Biochemist: The target is a YhcH/YjgK/YiaL family protein from a Lachnospiraceae bacterium.

Target sequence: MILDQIGNLSQYKDGSRLQQAITFIQTHDISRLPIGITKIDGERLFCNIQEYDSKHLEEVRGEAHQKYIDLQCILLGEEKIGYCPLDQAGSAVEADPEKDIWFYRNPSATELLLRTGMFVVFYPQDVHAPCQMLDQPARVKKAVFKILI

Starting minibinder: MSSKEFNKHLERFKKEIEEKGLDSNEIIEAEYEDKIGIDFLFYFSNGEIWALDVGSSIIQKLDR

Computed backbone of the complex, before any changes:
């Protein structure tokens, strides 16, 4: 798991699986991408621009992915993301391998606070419960890059 | 996806959009998407397309 400011992306670029996604972020205005999926390199790299109201903790489950790395950028607003290592999450409560998603009880021991201009990277060992409100539901715009391992 | 599971998510979507002031009777088609990050598309009579991601419970209007 990586949590940092978008302005610091260069530090994670060279020699990493993130290189192509970071290059795209640095050479495009991602805030102008349409809501929905934009394919950057077919199935190897795509971005899902999402806009939604953040949710109560009780409405959100933990999730993890096996085929794709998540690079999530907050473009507008803020949210909390529950976090734990996969080996601390217990058994998956539901799974859809065709969608590359396993669900867990919401990991509440660690809360990541993401604000506009921040990014987070979740690898397959990172269980995350995104989209949580701070004080009350509020509008969030987020770019979720899916990077094929 | 089973018909029962599909209808569960459809009813959830209808409830959430009514809370946002949208009329669920304007939905003319609903379909399951075999894509990562978008599970359902809901087509409205006014031409709008809304997406549901089941895992995150995100409901959003798509551009295009």
């Amino acid at each position: 798991m990586i949590l940092d400011q978008i302005g610091n992306l260069s530090q994670y670029k060279d020699g990493s699986r993130l290189q192509q996604a970071i290059t795209f972020i640095q050479t495009h205005d991602i805030s102008r991408l349409p809501i929905g999926i934009t394919k950057i390199d077919g199935e190897r790299l795509f971005c899902n621009i999402q806009e939604y109201d953040s949710k109560h903790l009780e409405e959100v489950r933990g999730e993890a992915h096996q085929k794709y790395i998540d690079l999530q950028c907050i473009l507008l607003g803020e949210e909390k993301i529950g976090y734990c290592p996969l080996d601390q999450a217990g058994s998956a409560v539901e799974a859809d391998p065709e969608k590359d998603i396993w669900f867990y009880r919401n990991p509440s021991a660690t809360e990541l606070l993401l604000r506009t201009g921040m990014f987070v990277v979740f690898y397959p060992q990172d269980v995350h419960a995104p989209c949580q409100m701070l004080d009350q539901p509020a509008r969030v715009k987020k770019a979720v890059f899916k990077i094929l391992i | 996806m089973s018909s029962k599971e599909f209808n569960k998510h459809l009813e959830r979507f209808k409830k959430e959009i009514e809370e946002k002031g949208l009329d669920s009777n304007e939905i003319i088609e609903a379909e399951y998407e075999d894509k990562i990050g978008i599970d359902f598309l809901f087509y409205f009579s006014n031409g709008e397309i809304w997406a549901l991601d089941v895992g995150s419970s995100i409901i959003q209007k798509l551009d295009r």

All structures and binding outcomes discussed here are computed rather than measured.

Does the binder swap G55I give stronger binding than the starting design?

Structural biologist: No, predicted binding weakens sharply. Binder G55 sits in a loop, just grazing target F103, and with isoleucine there the binder has no reliable placement. The loop may need glycine's small size or backbone freedom. The starting design remains the template, meaning the best design so far.

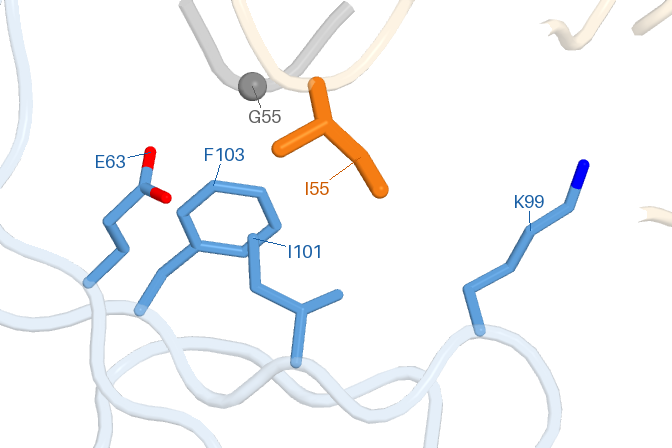
G55I beside target E63, K99, I101 and F103, with the old side chain gray, the new one orange and target residues blue. Dashes in these pictures mark polar contacts in a single prediction; some don't hold up in repeat predictions, and the text doesn't count them.

Biochemist: Does I38Y raise, lower or preserve binding?

Structural biologist: It raises predicted binding. In a binder loop, I38 rests against target I37. Tyrosine covers both G36 and I37 of the target and hydrogen-bonds to the I37 backbone, so a ring with a polar tip seems to suit this surface. Binder Y32 also gains a hydrogen bond to target D96. I38Y joins the template.

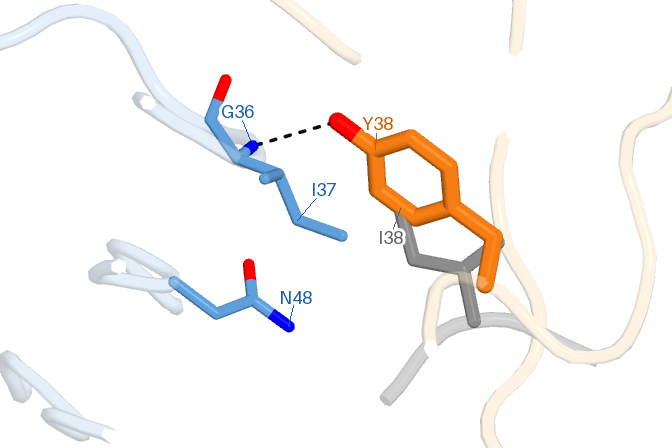
I38Y with target G36, I37 and N48.

Biochemist: Would the L22V variant outcompete the template?

Structural biologist: Yes, it is predicted to, and the swap is kept. Neither side chain at this loop position keeps contact with the target. Elsewhere, binder S56 gains packing against target C131, while binder S57 and L62 lose packing. The contacts don't explain the improvement.

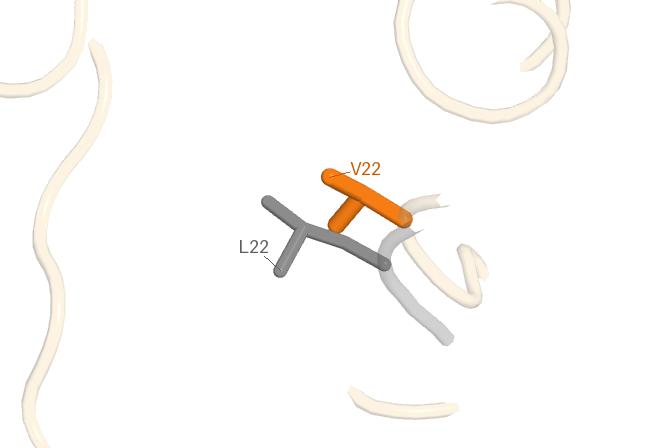
L22V, with no target residue near enough to draw.

Biochemist: Does K35M/Q60D strengthen binding?

Structural biologist: No, computed binding is much weaker. Binder position 35 keeps its backbone hydrogen bond to target K99. On the binder's fourth strand, D60 still bonds to the target's E51 backbone but packs against I35 instead of Q50. Two salt bridges from the binder's helix disappear, E16 to target K55 and K20 to target D53. An added negative charge may suit this acidic stretch poorly, though the trial doesn't separate the swaps.

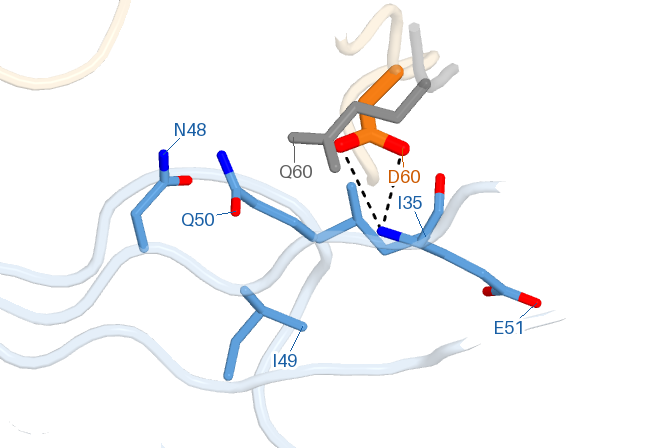
Q60D with target I35, Q50 and E51.

Biochemist: What does D39Q do to binding?

Structural biologist: It lowers predicted binding greatly. Binder loop residue D39 forms a salt bridge with target K99, whereas neutral glutamine only brushes target I37. The binder shifts, its E5 pairs with that lysine instead, and its Y32 loses the bond to target D96. The aspartate probably helps position this template.

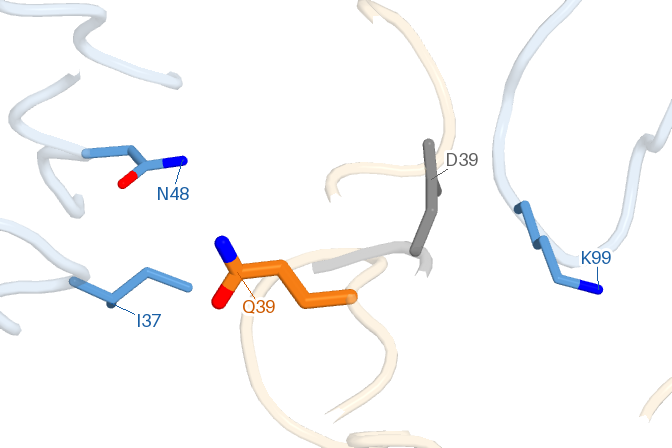
D39Q with target I37, N48 and K99.

Biochemist: Would V54Q/I58L beat the template for the target?

Structural biologist: No, it is expected to lose. Binder loop residue V54 lightly touches target R61 and F103, while glutamine hydrogen-bonds to target D96. On the fourth strand, leucine at 58 keeps packing against target Q50 and Y52 but loses C131. Both helix salt bridges go too. Either swap could be responsible.

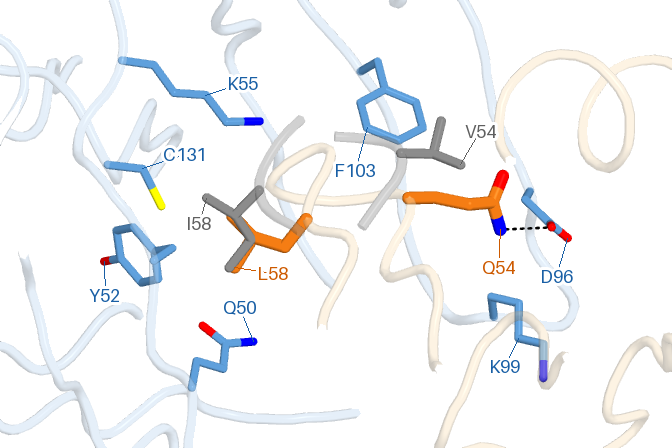
V54Q/I58L with target Q50, Y52, D96, F103 and C131.

Biochemist: Does Q60D/L62Q bring stronger binding?

Structural biologist: No, modelled binding falls steeply. In the template, Q60 lies against target Q50 and bonds to the target's E51 backbone, while loop residue L62 skims target I35 and G36. The variant has no dependable pose, so its contacts can't be read. Q60D has now appeared in two large losses, neither time alone.

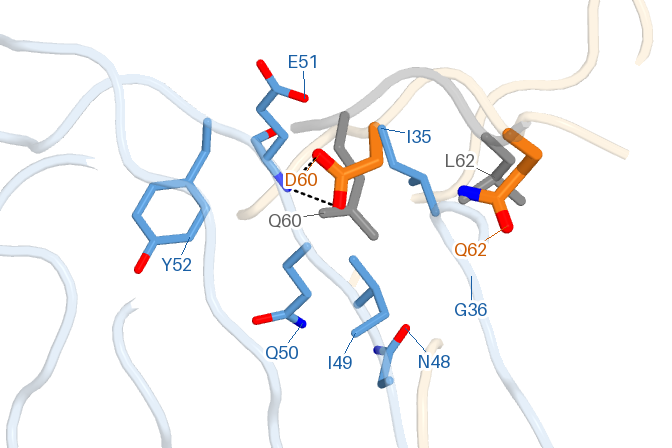
Q60D/L62Q with target I35, G36, Q50 and E51.

Biochemist: Is binding raised, lowered or preserved by E5L/I58L?

Structural biologist: Greatly lowered, in the prediction. Leucine at binder helix position 5 removes a like-charge approach to target E94 but makes no lasting contact. Binder L58 again loses target C131, and both helix salt bridges vanish. The repetition suggests isoleucine's branching fits better at 58, although I58L is not isolated.

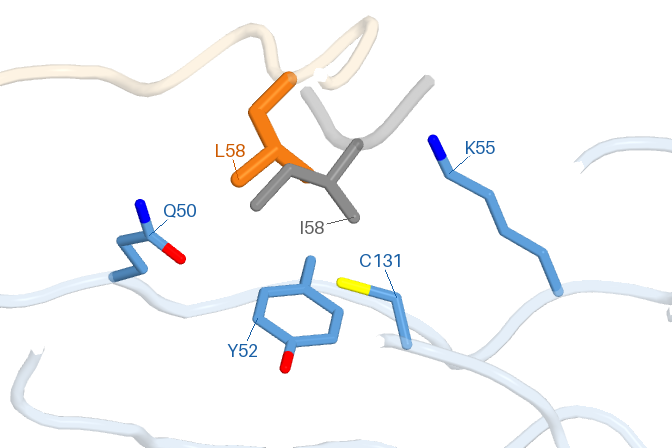
I58L with target Q50, Y52, K55 and C131.

Biochemist: Would L62Y outcompete the template?

Structural biologist: No, it is predicted to lose by a wide margin. Tyrosine packs against target G36, which the binder's leucine only skims, but both helix salt bridges are lost. Accommodating the larger ring may disturb how the rest of the binder sits.

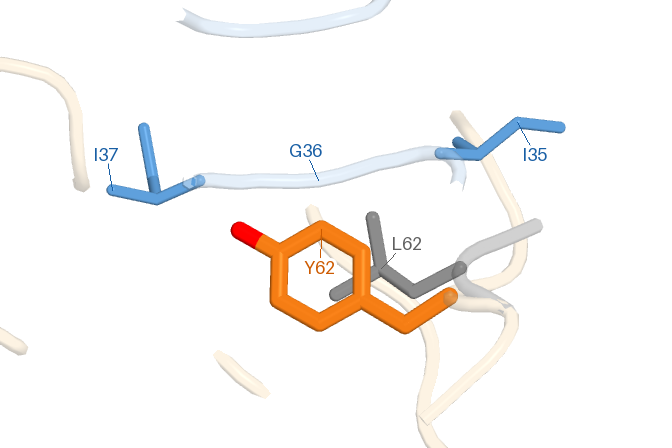
L62Y with target I35, G36 and I37.

Biochemist: Does D34G make binding stronger?

Structural biologist: No, predicted binding becomes far weaker. Aspartate and glycine alike make only glancing contact with target E98 and K99, yet the helix salt bridges disappear again. Local contacts don't account for this, though glycine might make the binder loop too flexible.

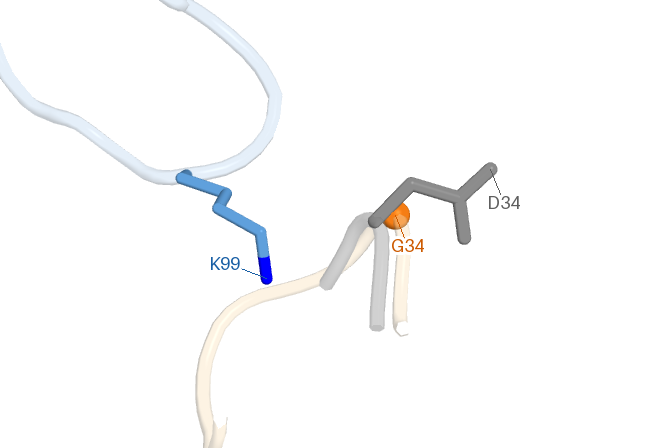
D34G with target K99.

Biochemist: How does E29K/V54I affect binding?

Structural biologist: It raises computed binding. Binder position 29, on the first strand, has no steady target contact before or after. At 54, valine's light touches become packing against target F103 and a hydrogen bond from the binder backbone to target R61. Binder S57 and L62 also gain packing against target E59 and I35, respectively. Isoleucine's extra carbon plausibly improves the fit, but the credit belongs to the pair, and both enter the template.

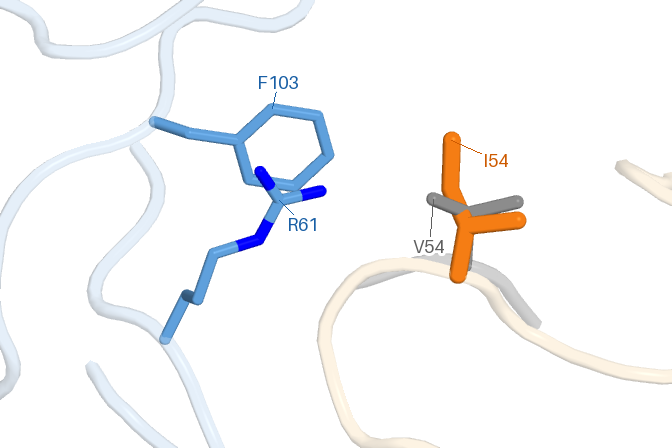
V54I with target R61 and F103.

Biochemist: Would I36P win against that template?

Structural biologist: No, it is expected to lose. Binder loop residue I36 nestles against target F46, Y68, K99 and D100. Proline keeps only Y68 and K99, and the helix salt bridges are lost. Its compact ring probably fills the site less well while constraining the loop.

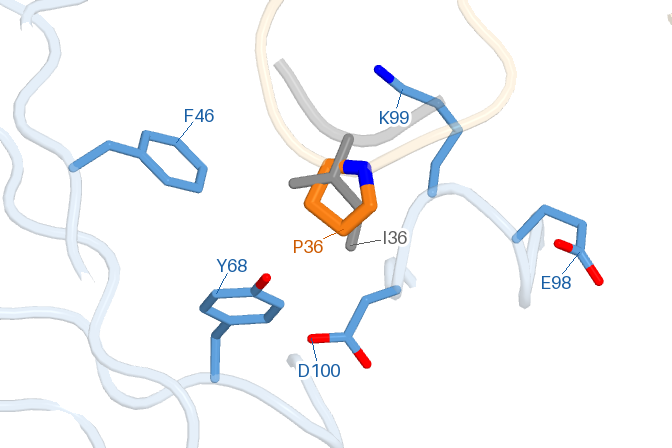
I36P with target F46, Y68, K99 and D100.

Biochemist: Does E33W/Q60H bind more strongly than the template?

Structural biologist: Yes, stronger binding is predicted, and both swaps carry forward. Binder loop position 33 keeps its backbone bond to target K99, and tryptophan adds packing against target I37. Binder H60 stays against target Q50 but gives up target I35 and the E51 backbone bond. Binder D53 gains a hydrogen bond to target Q50. The gains apparently outweigh even the loss of binder D39's salt bridge and of binder I36's contact with target F46.

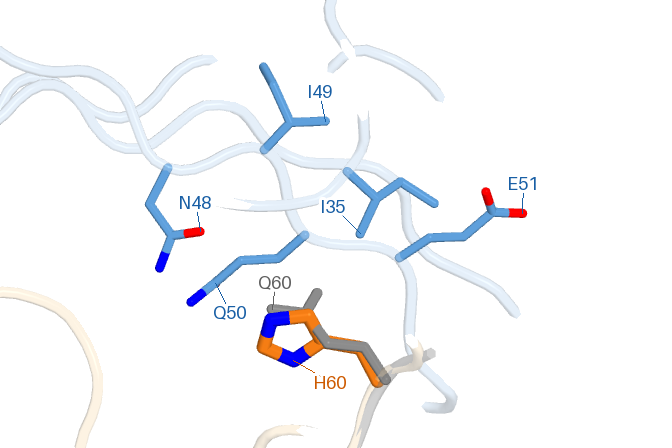
Q60H with target I35, Q50 and E51.

Biochemist: Does S56A raise, lower or preserve binding?

Structural biologist: It lowers modelled binding. Both side chains pack against target C131, but with alanine, nearby binder I54 loses its backbone bond to target R61. Serine's hydroxyl may help hold this binder loop in shape.

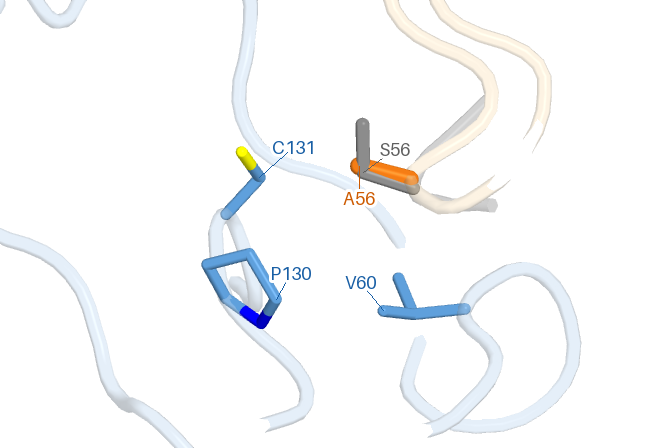
S56A with target V60, P130 and C131.

Biochemist: Would Y38Q outcompete the template?

Structural biologist: No, the prediction favors the template. Glutamine abandons tyrosine's contacts with target G36 and I37, instead hydrogen-bonding to target H65 and K146 and the backbone of target K99 and D100. Binder Y32 and I54 lose their bonds to target D96 and R61. New polar contacts, which cost bonds to water, seem a poor exchange for the ring's packing.

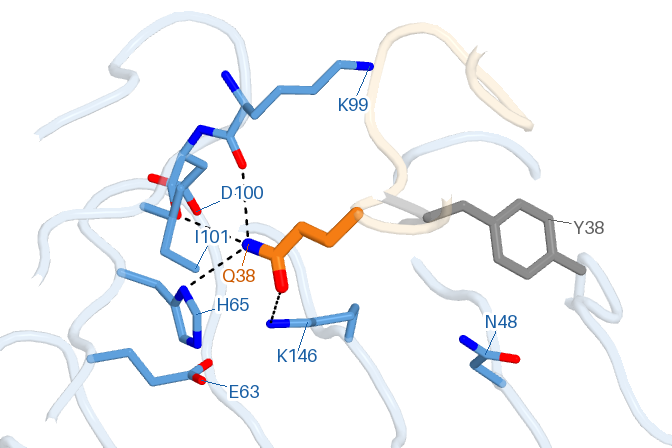
Y38Q with target H65, K99, D100 and K146.

Biochemist: What happens to binding with W33D?

Structural biologist: It is predicted to drop. Aspartate keeps the backbone bond to target K99 but loses the packing against target I37. Binder D39 regains its salt bridge and binder I36 its contact with target F46, without making up the difference. Because binder H60 is unchanged, this trial supports a contribution from tryptophan itself, probably through its broad nonpolar face.

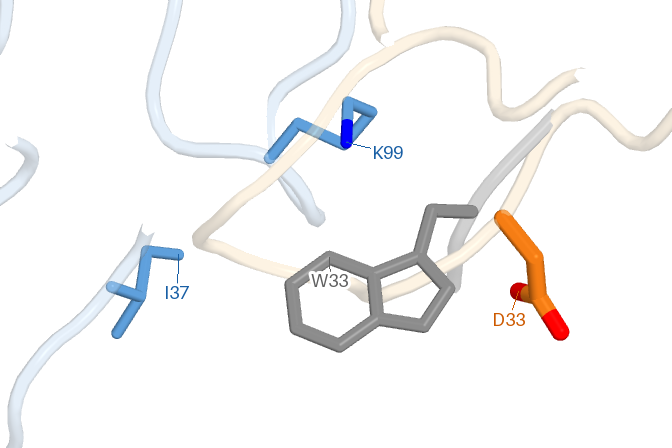
W33D with target I37 and K99.

Biochemist: Which design is best overall?

Structural biologist: The one carrying L22V/E29K/E33W/I38Y/V54I/Q60H. It has a confidently modelled interface and is predicted to bind far better than the start.

Its sequence: MSSKEFNKHLERFKKEIEEKGVDSNEIIKAEYWDKIGYDFLFYFSNGEIWALDIGSSIIHKLDR

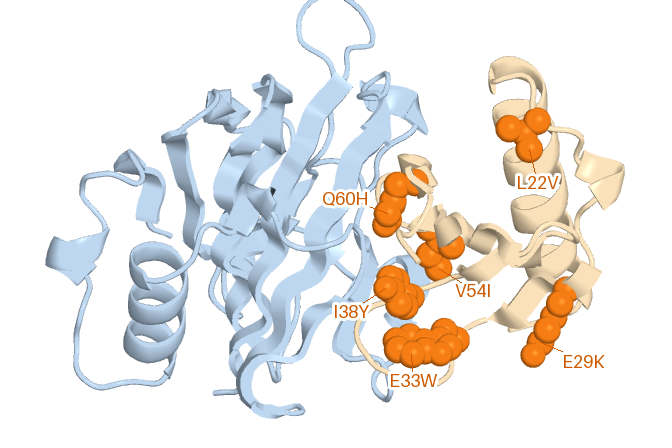
The whole final complex, with the target pale blue, the binder pale orange and side chains that differ from the start as orange spheres.

Biochemist: What does this target want from a binder?

Structural biologist: The predictions favor aromatic side chains around target I37, namely tryptophan at binder 33 and tyrosine at 38. Between them, they favor isoleucine at 36 against target Y68, K99 and D100, in a loop whose backbone hydrogen-bonds to that lysine.

In another binder loop, they favor I54 against target F103, glycine at 55 and serine at 56. On the adjoining strand, binder I58 meets target Y52 and C131, and binder H60 meets target Q50, though the evidence for 54, 58 and 60 comes from paired swaps. Binder E16 and K20 supply charges complementary to target K55 and D53, and many variants with weaker predicted binding lose those bridges.

On the binder, the predictions argue against bulk at 55, glycine at 34, proline at 36, glutamine at 39, tyrosine at 62 and, less certainly, leucine at 58 or aspartate at 60. They also disfavor trading the rings at 33 and 38 for smaller polar side chains, even when new hydrogen bonds or a salt bridge appear.